# Side-chain changes in a nanobody against a multiubiquitin domain-containing protein

The target is a multiubiquitin domain-containing protein from Propionibacteriales, or possibly one domain of it.

Target sequence: MITATTETQKGPKHEVNLDGDVQPWPNPTITVPEIRGLAGWGEDQPVVMVDLKTNDERDLREDEVIDLKPGRGFSKKVKFKRGAK

Starting nanobody (VHH) sequence: QVQLVESGGGLVQPGGSLRLSCAASGFTDSILIVAWFRQAPGKEREGVSWLIPSIGTTTYVDSVKDRFTISRHNANNTVYLQMNMLKPEDTAIYYCAAKVQLRIGGRNVNAWYWGQGTQVTVSS

This is the structural model for those sequences.
Amino acid sequence: MITATTETQKGPKHEVNLDGDVQPWPNPTITVPEIRGLAGWGEDQPVVMVDLKTNDERDLREDEVIDLKPGRGFSKKVKFKRGAK
Amino acid sequence: QVQLVESGGGLVQPGGSLRLSCAASGFTDSILIVAWFRQAPGKEREGVSWLIPSIGTTTYVDSVKDRFTISRHNANNTVYLQMNMLKPEDTAIYYCAAKVQLRIGGRNVNAWYWGQGTQVTVSS
Repeated sequence: MITATTETQKGPKHEVNLDGDVQPWPNPTITVPEIRGLAGWGEDQPVVMVDLKTNDERDLREDEVIDLKPGRGFSKKVKFKRGAK
Repeated sequence: QVQLVESGGGLVQPGGSLRLSCAASGFTDSILIVAWFRQAPGKEREGVSWLIPSIGTTTYVDSVKDRFTISRHNANNTVYLQMNMLKPEDTAIYYCAAKVQLRIGGRNVNAWYWGQGTQVTVSS
């Protein structure tokens, strides 16, 4: 009856924070297209990773595979080109 | 008004196969995710498979990879979970879930809908 085995869970349980909307995800990693799809953002919507403690943002490349770690969130990048001035 | 109806559960021997169906009604083009979850006796509910219709991506928890396949049949708004090489540890209630984007007053609001579940029992 007692299962003293160390295998208390099968595979990682992960969450993804999508602009404050937190939902489960079955893998420890996620891609940018998956983020958009989960959030219902547009197909061409640029995505940033947000450090939830500092609010620092990092632009994500389209081919990136991102590790889901505590303290990471994802948001839409601001659409205007303010920084190009 | 979104309704999800699961079917296809049952009793099967180890090594066998089942196909679960999730029929969605009352929806629009706004289904963001269709997912299967399961809850085994004495365990927490866990995600099994995700389908993201907009990009056609499927993903699976490691314990079912290469044995389970999620697919969508557009003509009848049905999502399937093909379960092959079933093991006793796959015994669980399987739930279909969908994340739907609703447009209310010009705003997008995301909501999850859940089916009632279908029992899968893998036993000799």

All structures and shifts in binding described here are computed predictions, with no measurement to confirm them.

## Contacts across the binding loops

Given L32Y in the binder's CDR1 (numbered sequentially along the chain), the model would expect greatly diminished binding. L32 rests against target G40, whereas the tyrosine candidate cannot be placed reliably on the target. Glycine offers little but backbone to lean on, and a long ring with a polar tip may fit that surface poorly. The starting design remains the current lead.

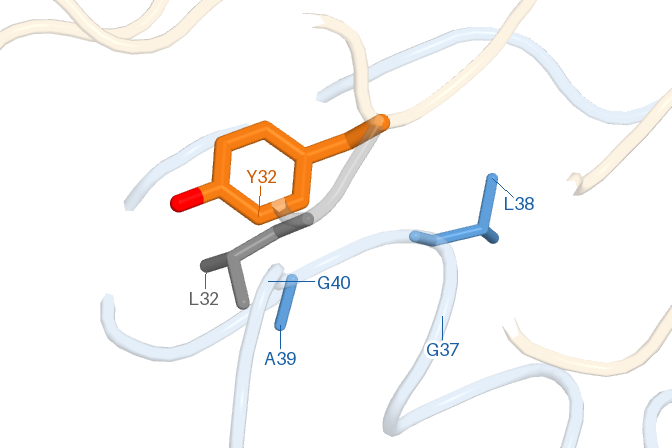
L32Y near target G37, L38, A39 and G40, with the old side chain in gray, the new one in orange and target residues in blue. These views use one predicted model apiece and draw its polar contacts as dashes; some don't hold up in repeat predictions, and the text doesn't count them.

L32Q/W50L is predicted to bring a probable, severe impairment. In the current lead, L32 meets target G40 and W50 lies across target P24, W25 and P26; the candidate has no dependable binding geometry. Prolines and tryptophan are good partners for a broad aromatic ring, which leucine cannot supply, but the polar glutamine may share the blame.

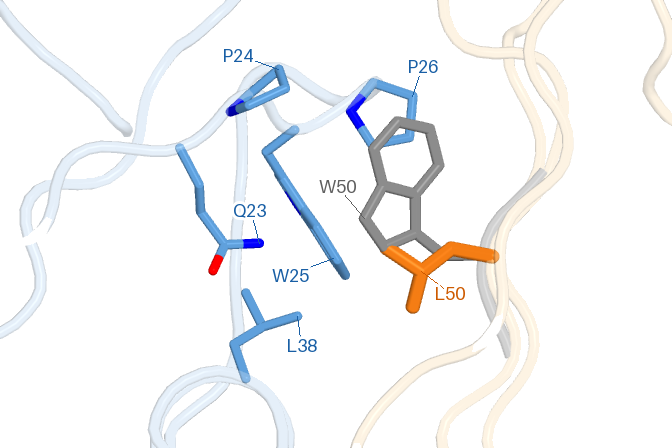
W50L laid onto the earlier design's pose, with target Q23, P24, W25, P26 and L38.

With N110S, the modelled binder may well hold the target less avidly. N110 in CDR3 hydrogen-bonds to the backbone of target A39, and with serine the docking becomes uncertain. Serine can also donate a hydrogen bond, but it is shorter and may not span the gap.

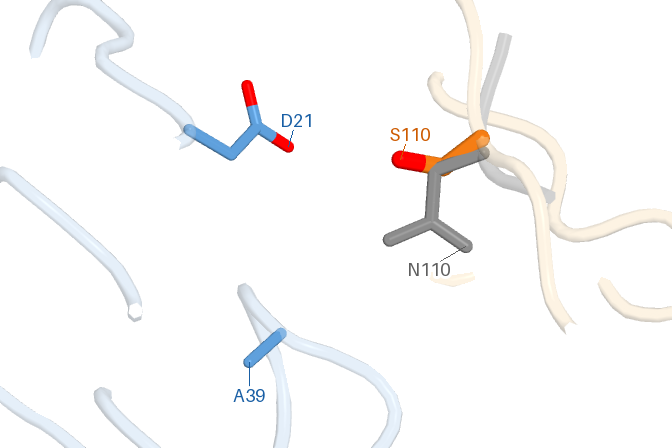
N110S laid onto the earlier design's pose, with target D21 and A39.

After T59F, the predicted affinity is far lower. T59 in CDR2 sits against target W25 and P26, and no convincing complex emerges with phenylalanine. Although those neighbors might seem to invite a ring, the site probably lacks room for one, or benefits from the threonine hydroxyl.

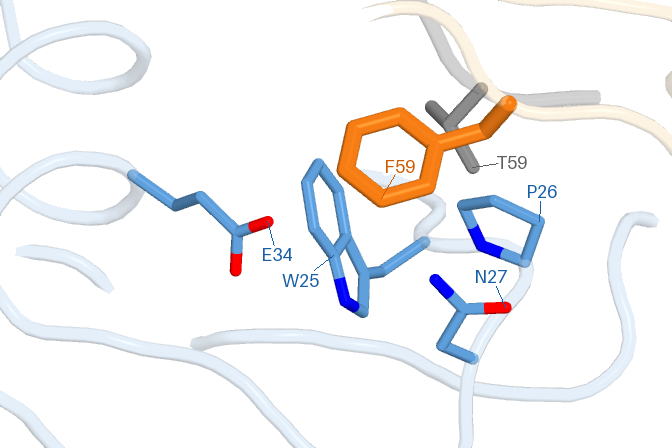
T59F near target W25, P26, N27 and E34.

## Around the target's helical patch

Given P53S, the model would expect improved binding, and this candidate becomes the current lead. Neither proline nor serine at this CDR2 position keeps a lasting contact with the target, and binder T57 ceases to pack against target E34. The contacts do not explain the gain. One possibility is that removing proline's backbone constraint lets the loop settle more comfortably.

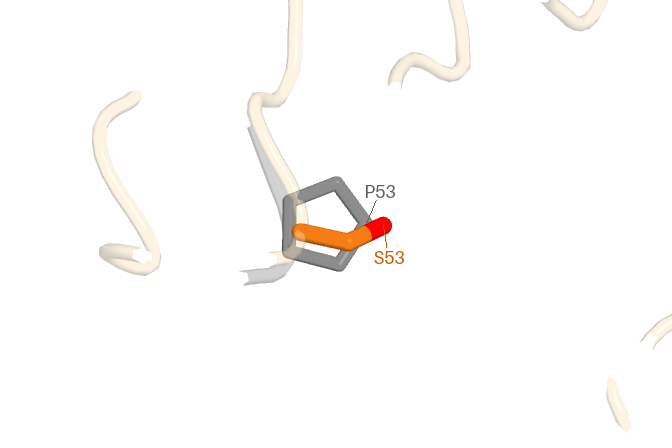
P53S in the binder, with no target residue close enough to be drawn.

I55Y on the new lead is computed as a probable impairment, and a large one. I55 fits against target P33 and E34, while the tyrosine candidate finds no well-defined placement. A compact aliphatic group suits the proline ring, and tyrosine may be too bulky to take its place.

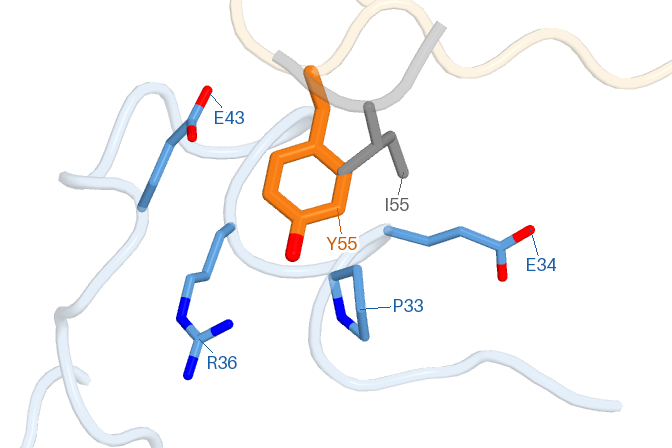
I55Y near target P33, E34, R36 and E43.

With Q101T, the prediction is that the binder may well attach less tightly. Q101 in CDR3 hydrogen-bonds to the backbone of target G40, just past the helical residues, but threonine makes no persistent contact. Polarity alone seems insufficient without glutamine's reach.

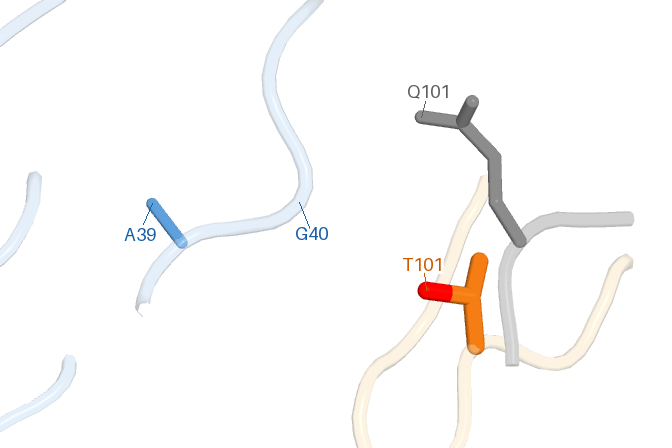
Q101T near target A39 and G40.

After I33V, the computed affinity is higher, and the change joins P53S in the current lead. In CDR1, valine packs against target L38 just as isoleucine does, preserving a hydrophobic pairing with a slightly smaller side chain. The unchanged contact offers no clear reason for the improvement.

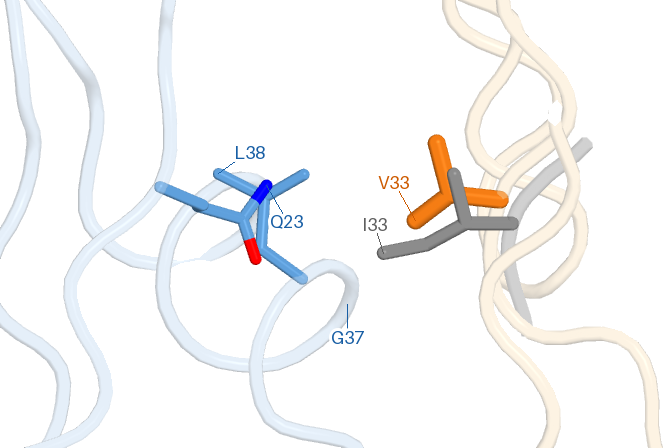
I33V near target Q23, G37 and L38.

Given I52H, binding is expected to be sharply diminished. I52 in CDR2 nestles among target W25, E34, G37 and L38, and with histidine the binder's position is unresolved. The site is largely nonpolar, so a flat, polar imidazole probably matches neither its shape nor its chemistry.

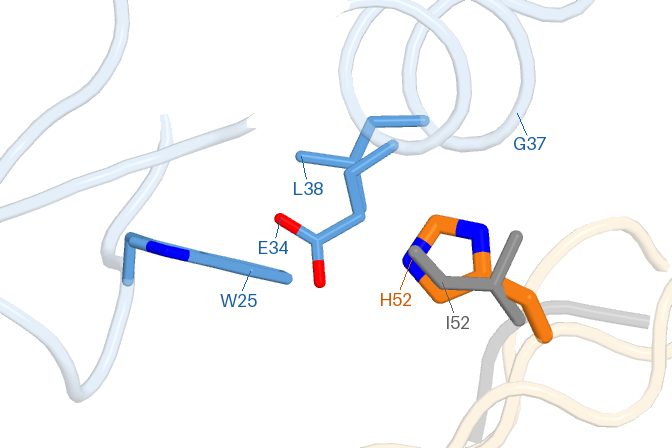
I52H laid onto the earlier design's pose, with target W25, E34, G37 and L38.

## Acidic side chains and exposed backbone on the target

For K99R, the prediction is a probable impairment. K99 in CDR3 forms a salt bridge with target D21 and hydrogen-bonds to target Q23 and the L38 backbone. Arginine keeps all of these and adds packing against Q23, to which binder W112 also gains a hydrogen bond. However, binder I52 loses its contact with target L38. The larger cation may disturb nonpolar packing that is worth more than the added contacts.

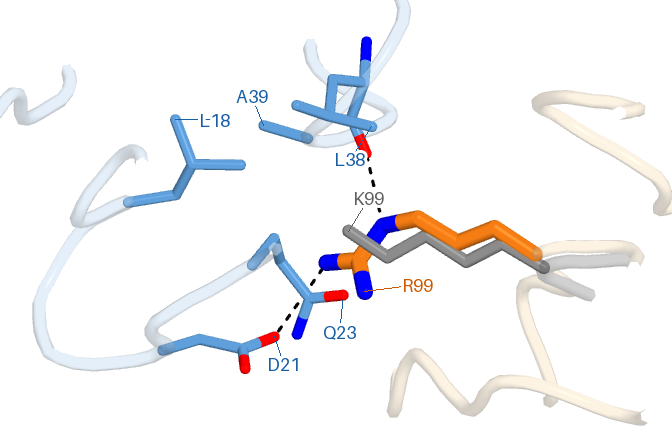
K99R near target L18, D21, Q23, L38 and A39.

With Q101V, the modelled binder may well bind less avidly. The hydrogen bond to the backbone of target G40 disappears, and valine establishes nothing stable in its place. Threonine and valine, alike in shape but different in polarity, both fall short, which supports a need for a longer hydrogen-bonding side chain.

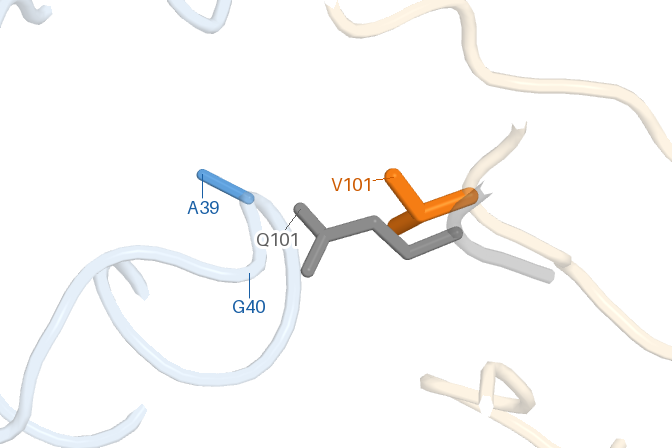
Q101V near target A39 and G40.

After I55N/K99M, the predicted affinity is much lower. N55 exchanges packing against target P33 and E34 for a hydrogen bond to the P33 backbone. M99 touches target L38 but has neither lysine's salt bridge nor its hydrogen bonds.

The whole binder also shifts. Its L32 and V33 leave target G40 and L38, its F37 slides from target P24 to P26, and its W50 gains packing against target N27 and a hydrogen bond to target E34. Losing the charged anchor could explain the movement, although neither change is tested alone.

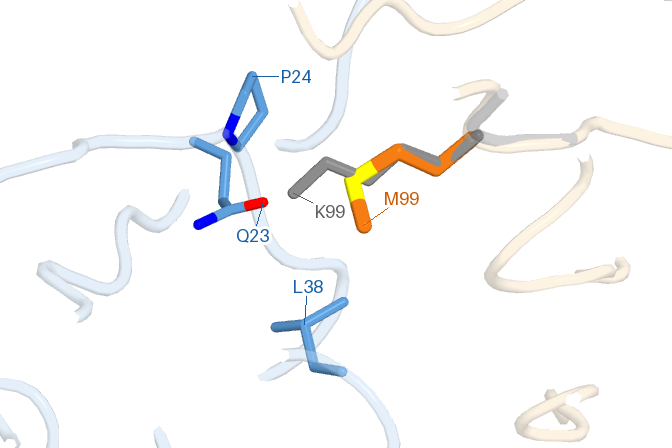
K99M with the old binder laid onto the new pose, near target Q23, P24 and L38.

Given I55D, the model would expect heavily diminished binding. Aspartate does not maintain isoleucine's contacts with target P33 and E34, plausibly because it offers less nonpolar surface and is repelled by the glutamate. The effect spreads: binder I52 parts from target W25, and binder Q101 loses its hydrogen bond to target G40.

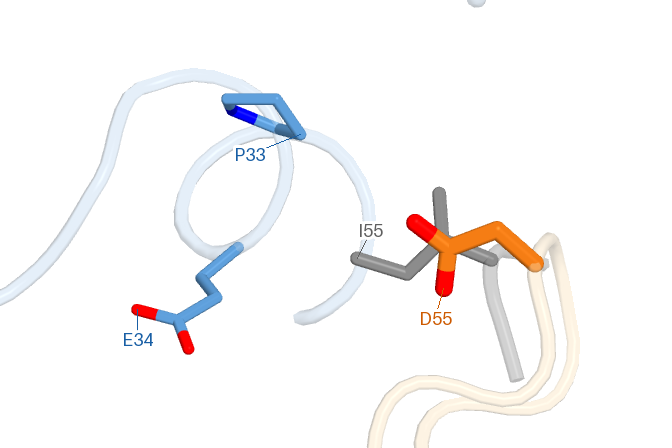
I55D near target P33 and E34.

## Packing around target Q23, L38 and G40

L32F registers in the model as a probable impairment. Phenylalanine retains leucine's contact with target G40 and extends to target A39, so lost contacts do not account for the result. Together with L32Y, it suggests that this spot suits an aliphatic side chain better than an aromatic one.

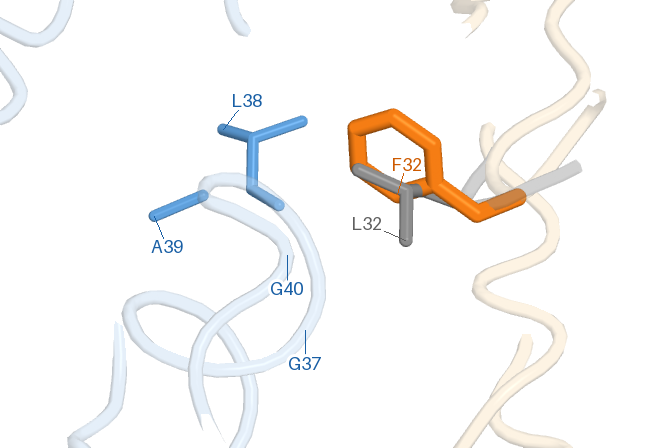
L32F near target G37, L38, A39 and G40.

With W112F, the binder may well grip the target less firmly, according to the prediction. In the current lead, W112 in CDR3 leans on target Q23, while phenylalanine has no consistent partner. The smaller ring probably cannot reach as far as the indole does.

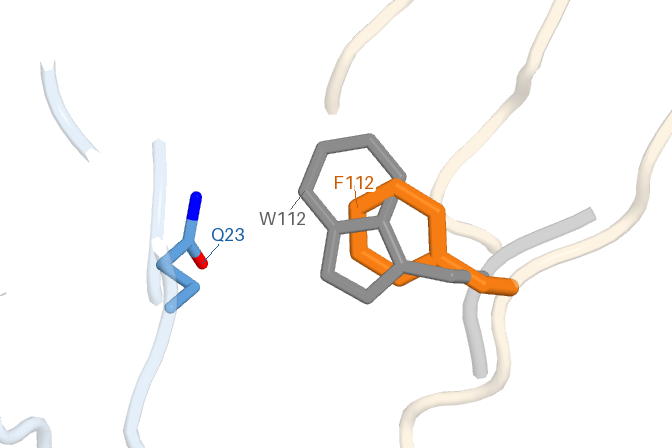
W112F near target Q23.

After V33F/T57S, the computed affinity is higher, and both changes enter the current lead alongside P53S. F33 keeps valine's contact with target L38 and also reaches target Q23, while S57, like threonine, only grazes target E34. The gain comes despite the loss of hydrogen bonds from binder T59 to target N27 and from binder K99 to the target L38 backbone. Broader packing by the ring is a plausible cause, but no candidate separates it from T57S.

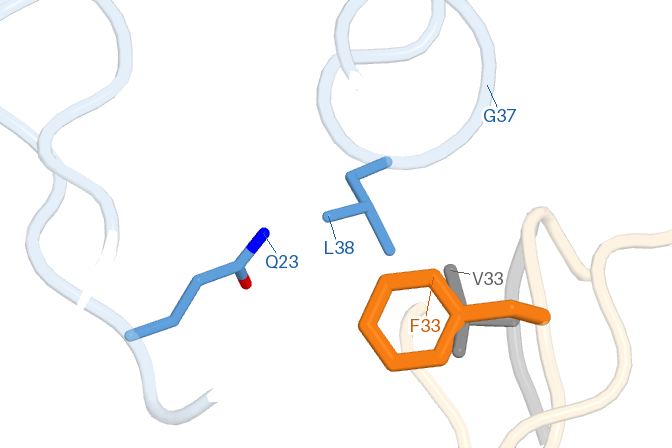
V33F near target Q23, G37 and L38.

Given F33K/I52L, the expected binding is far weaker. In the current lead, F33 covers target Q23 and L38, and I52 meets target W25, E34, G37 and L38; the candidate yields no trustworthy arrangement. Lysine would bring charge to a hydrophobic contact, and leucine branches differently from isoleucine. Either or both could be responsible.

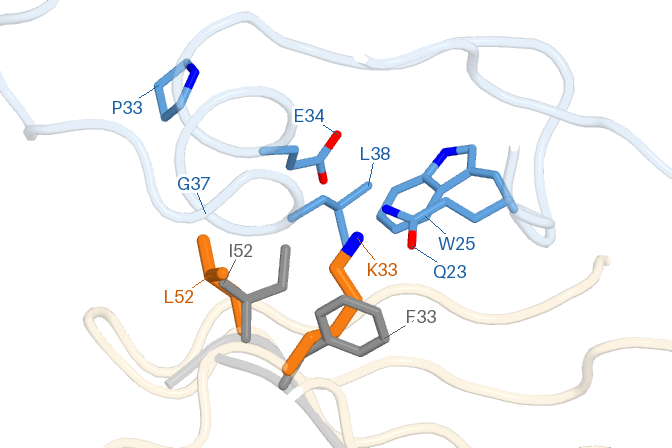
F33K/I52L laid onto the earlier design's pose, with target Q23, W25, P33, E34, G37 and L38.

For W112L, the computed outcome is a probable, major impairment. Leucine fails to sustain the contact that tryptophan makes with target Q23. As with phenylalanine, hydrophobic character is not enough, and the size of the indole appears to matter.

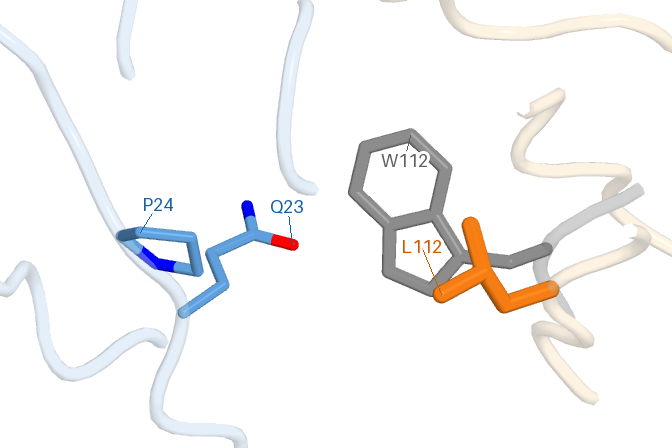
W112L near target Q23 and P24.

With F33G/I52P, the modelled binder may well bind far less avidly. Both original side chains press on target L38 and nearby residues, and without them the model cannot settle on a complex. Glycine removes the ring altogether, while proline constrains the backbone and may distort CDR2. Their separate effects are unknown.

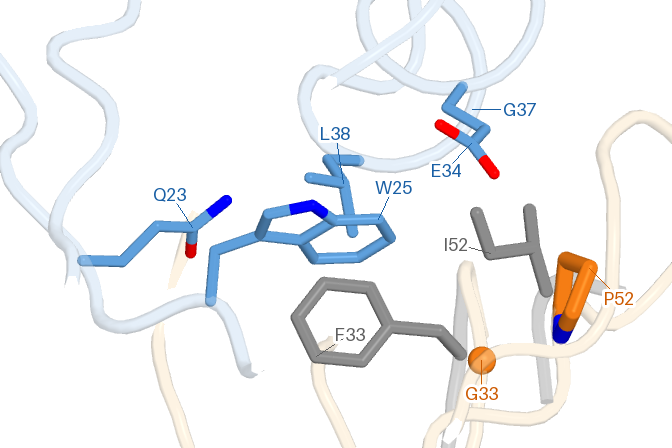
F33G/I52P laid onto the earlier design's pose, with target Q23, W25, E34, G37 and L38.

## The whole interface

The best design overall carries I33F/P53S/T57S, with position 33 reached by way of valine. It is predicted to bind far better than the starting nanobody, and its interface is modelled with confidence.

Final sequence: QVQLVESGGGLVQPGGSLRLSCAASGFTDSILFVAWFRQAPGKEREGVSWLISSIGSTTYVDSVKDRFTISRHNANNTVYLQMNMLKPEDTAIYYCAAKVQLRIGGRNVNAWYWGQGTQVTVSS

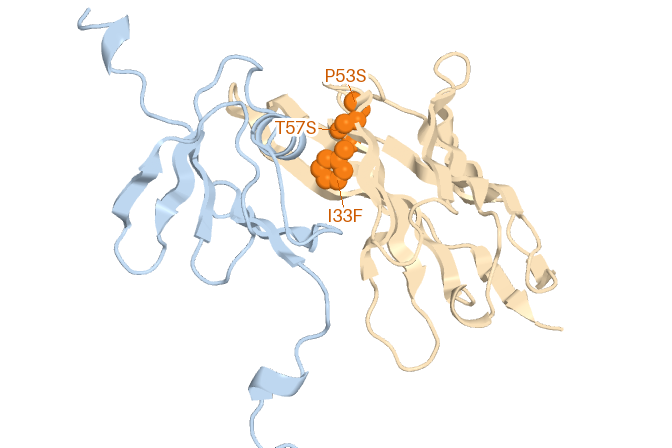
The final complex, with the target in pale blue, the binder in pale orange and the side chains that differ from the start as orange spheres.

The predictions favor a binder that covers the target's P24–P26 stretch and helical patch with well-fitted, mostly nonpolar side chains. Aromatic F37 and W50 meet target P24, with W50 extending over target W25 and P26. Aliphatic I52 sits between target W25 and the helical residues, I55 meets target P33 and E34, and L32 rests on target G40. Position 33 favors a hydrophobic partner for target L38, either valine or, in combination with S57, phenylalanine. Position 112 favors a full indole against target Q23, and position 53, away from the target, favors serine over proline.

The favored polar contacts appear to depend on length as well as chemistry. Lysine at 99 pairs with target D21 and Q23, and the amides of Q101 and N110 reach the target backbone at G40 and A39. In the final model, the small T59 packs against target W25 and P26 while hydrogen-bonding to target E34. Binder E44 also forms a salt bridge with target K13, though no candidate tests its value.

The predictions disfavor aromatic rings at binder positions 32, 55 and 59, histidine at 52, an acid at 55, arginine at 99, and smaller side chains at 101, 110 and 112. Added contacts alone are a poor guide, since K99R and L32F both make new ones and still lower the predicted affinity.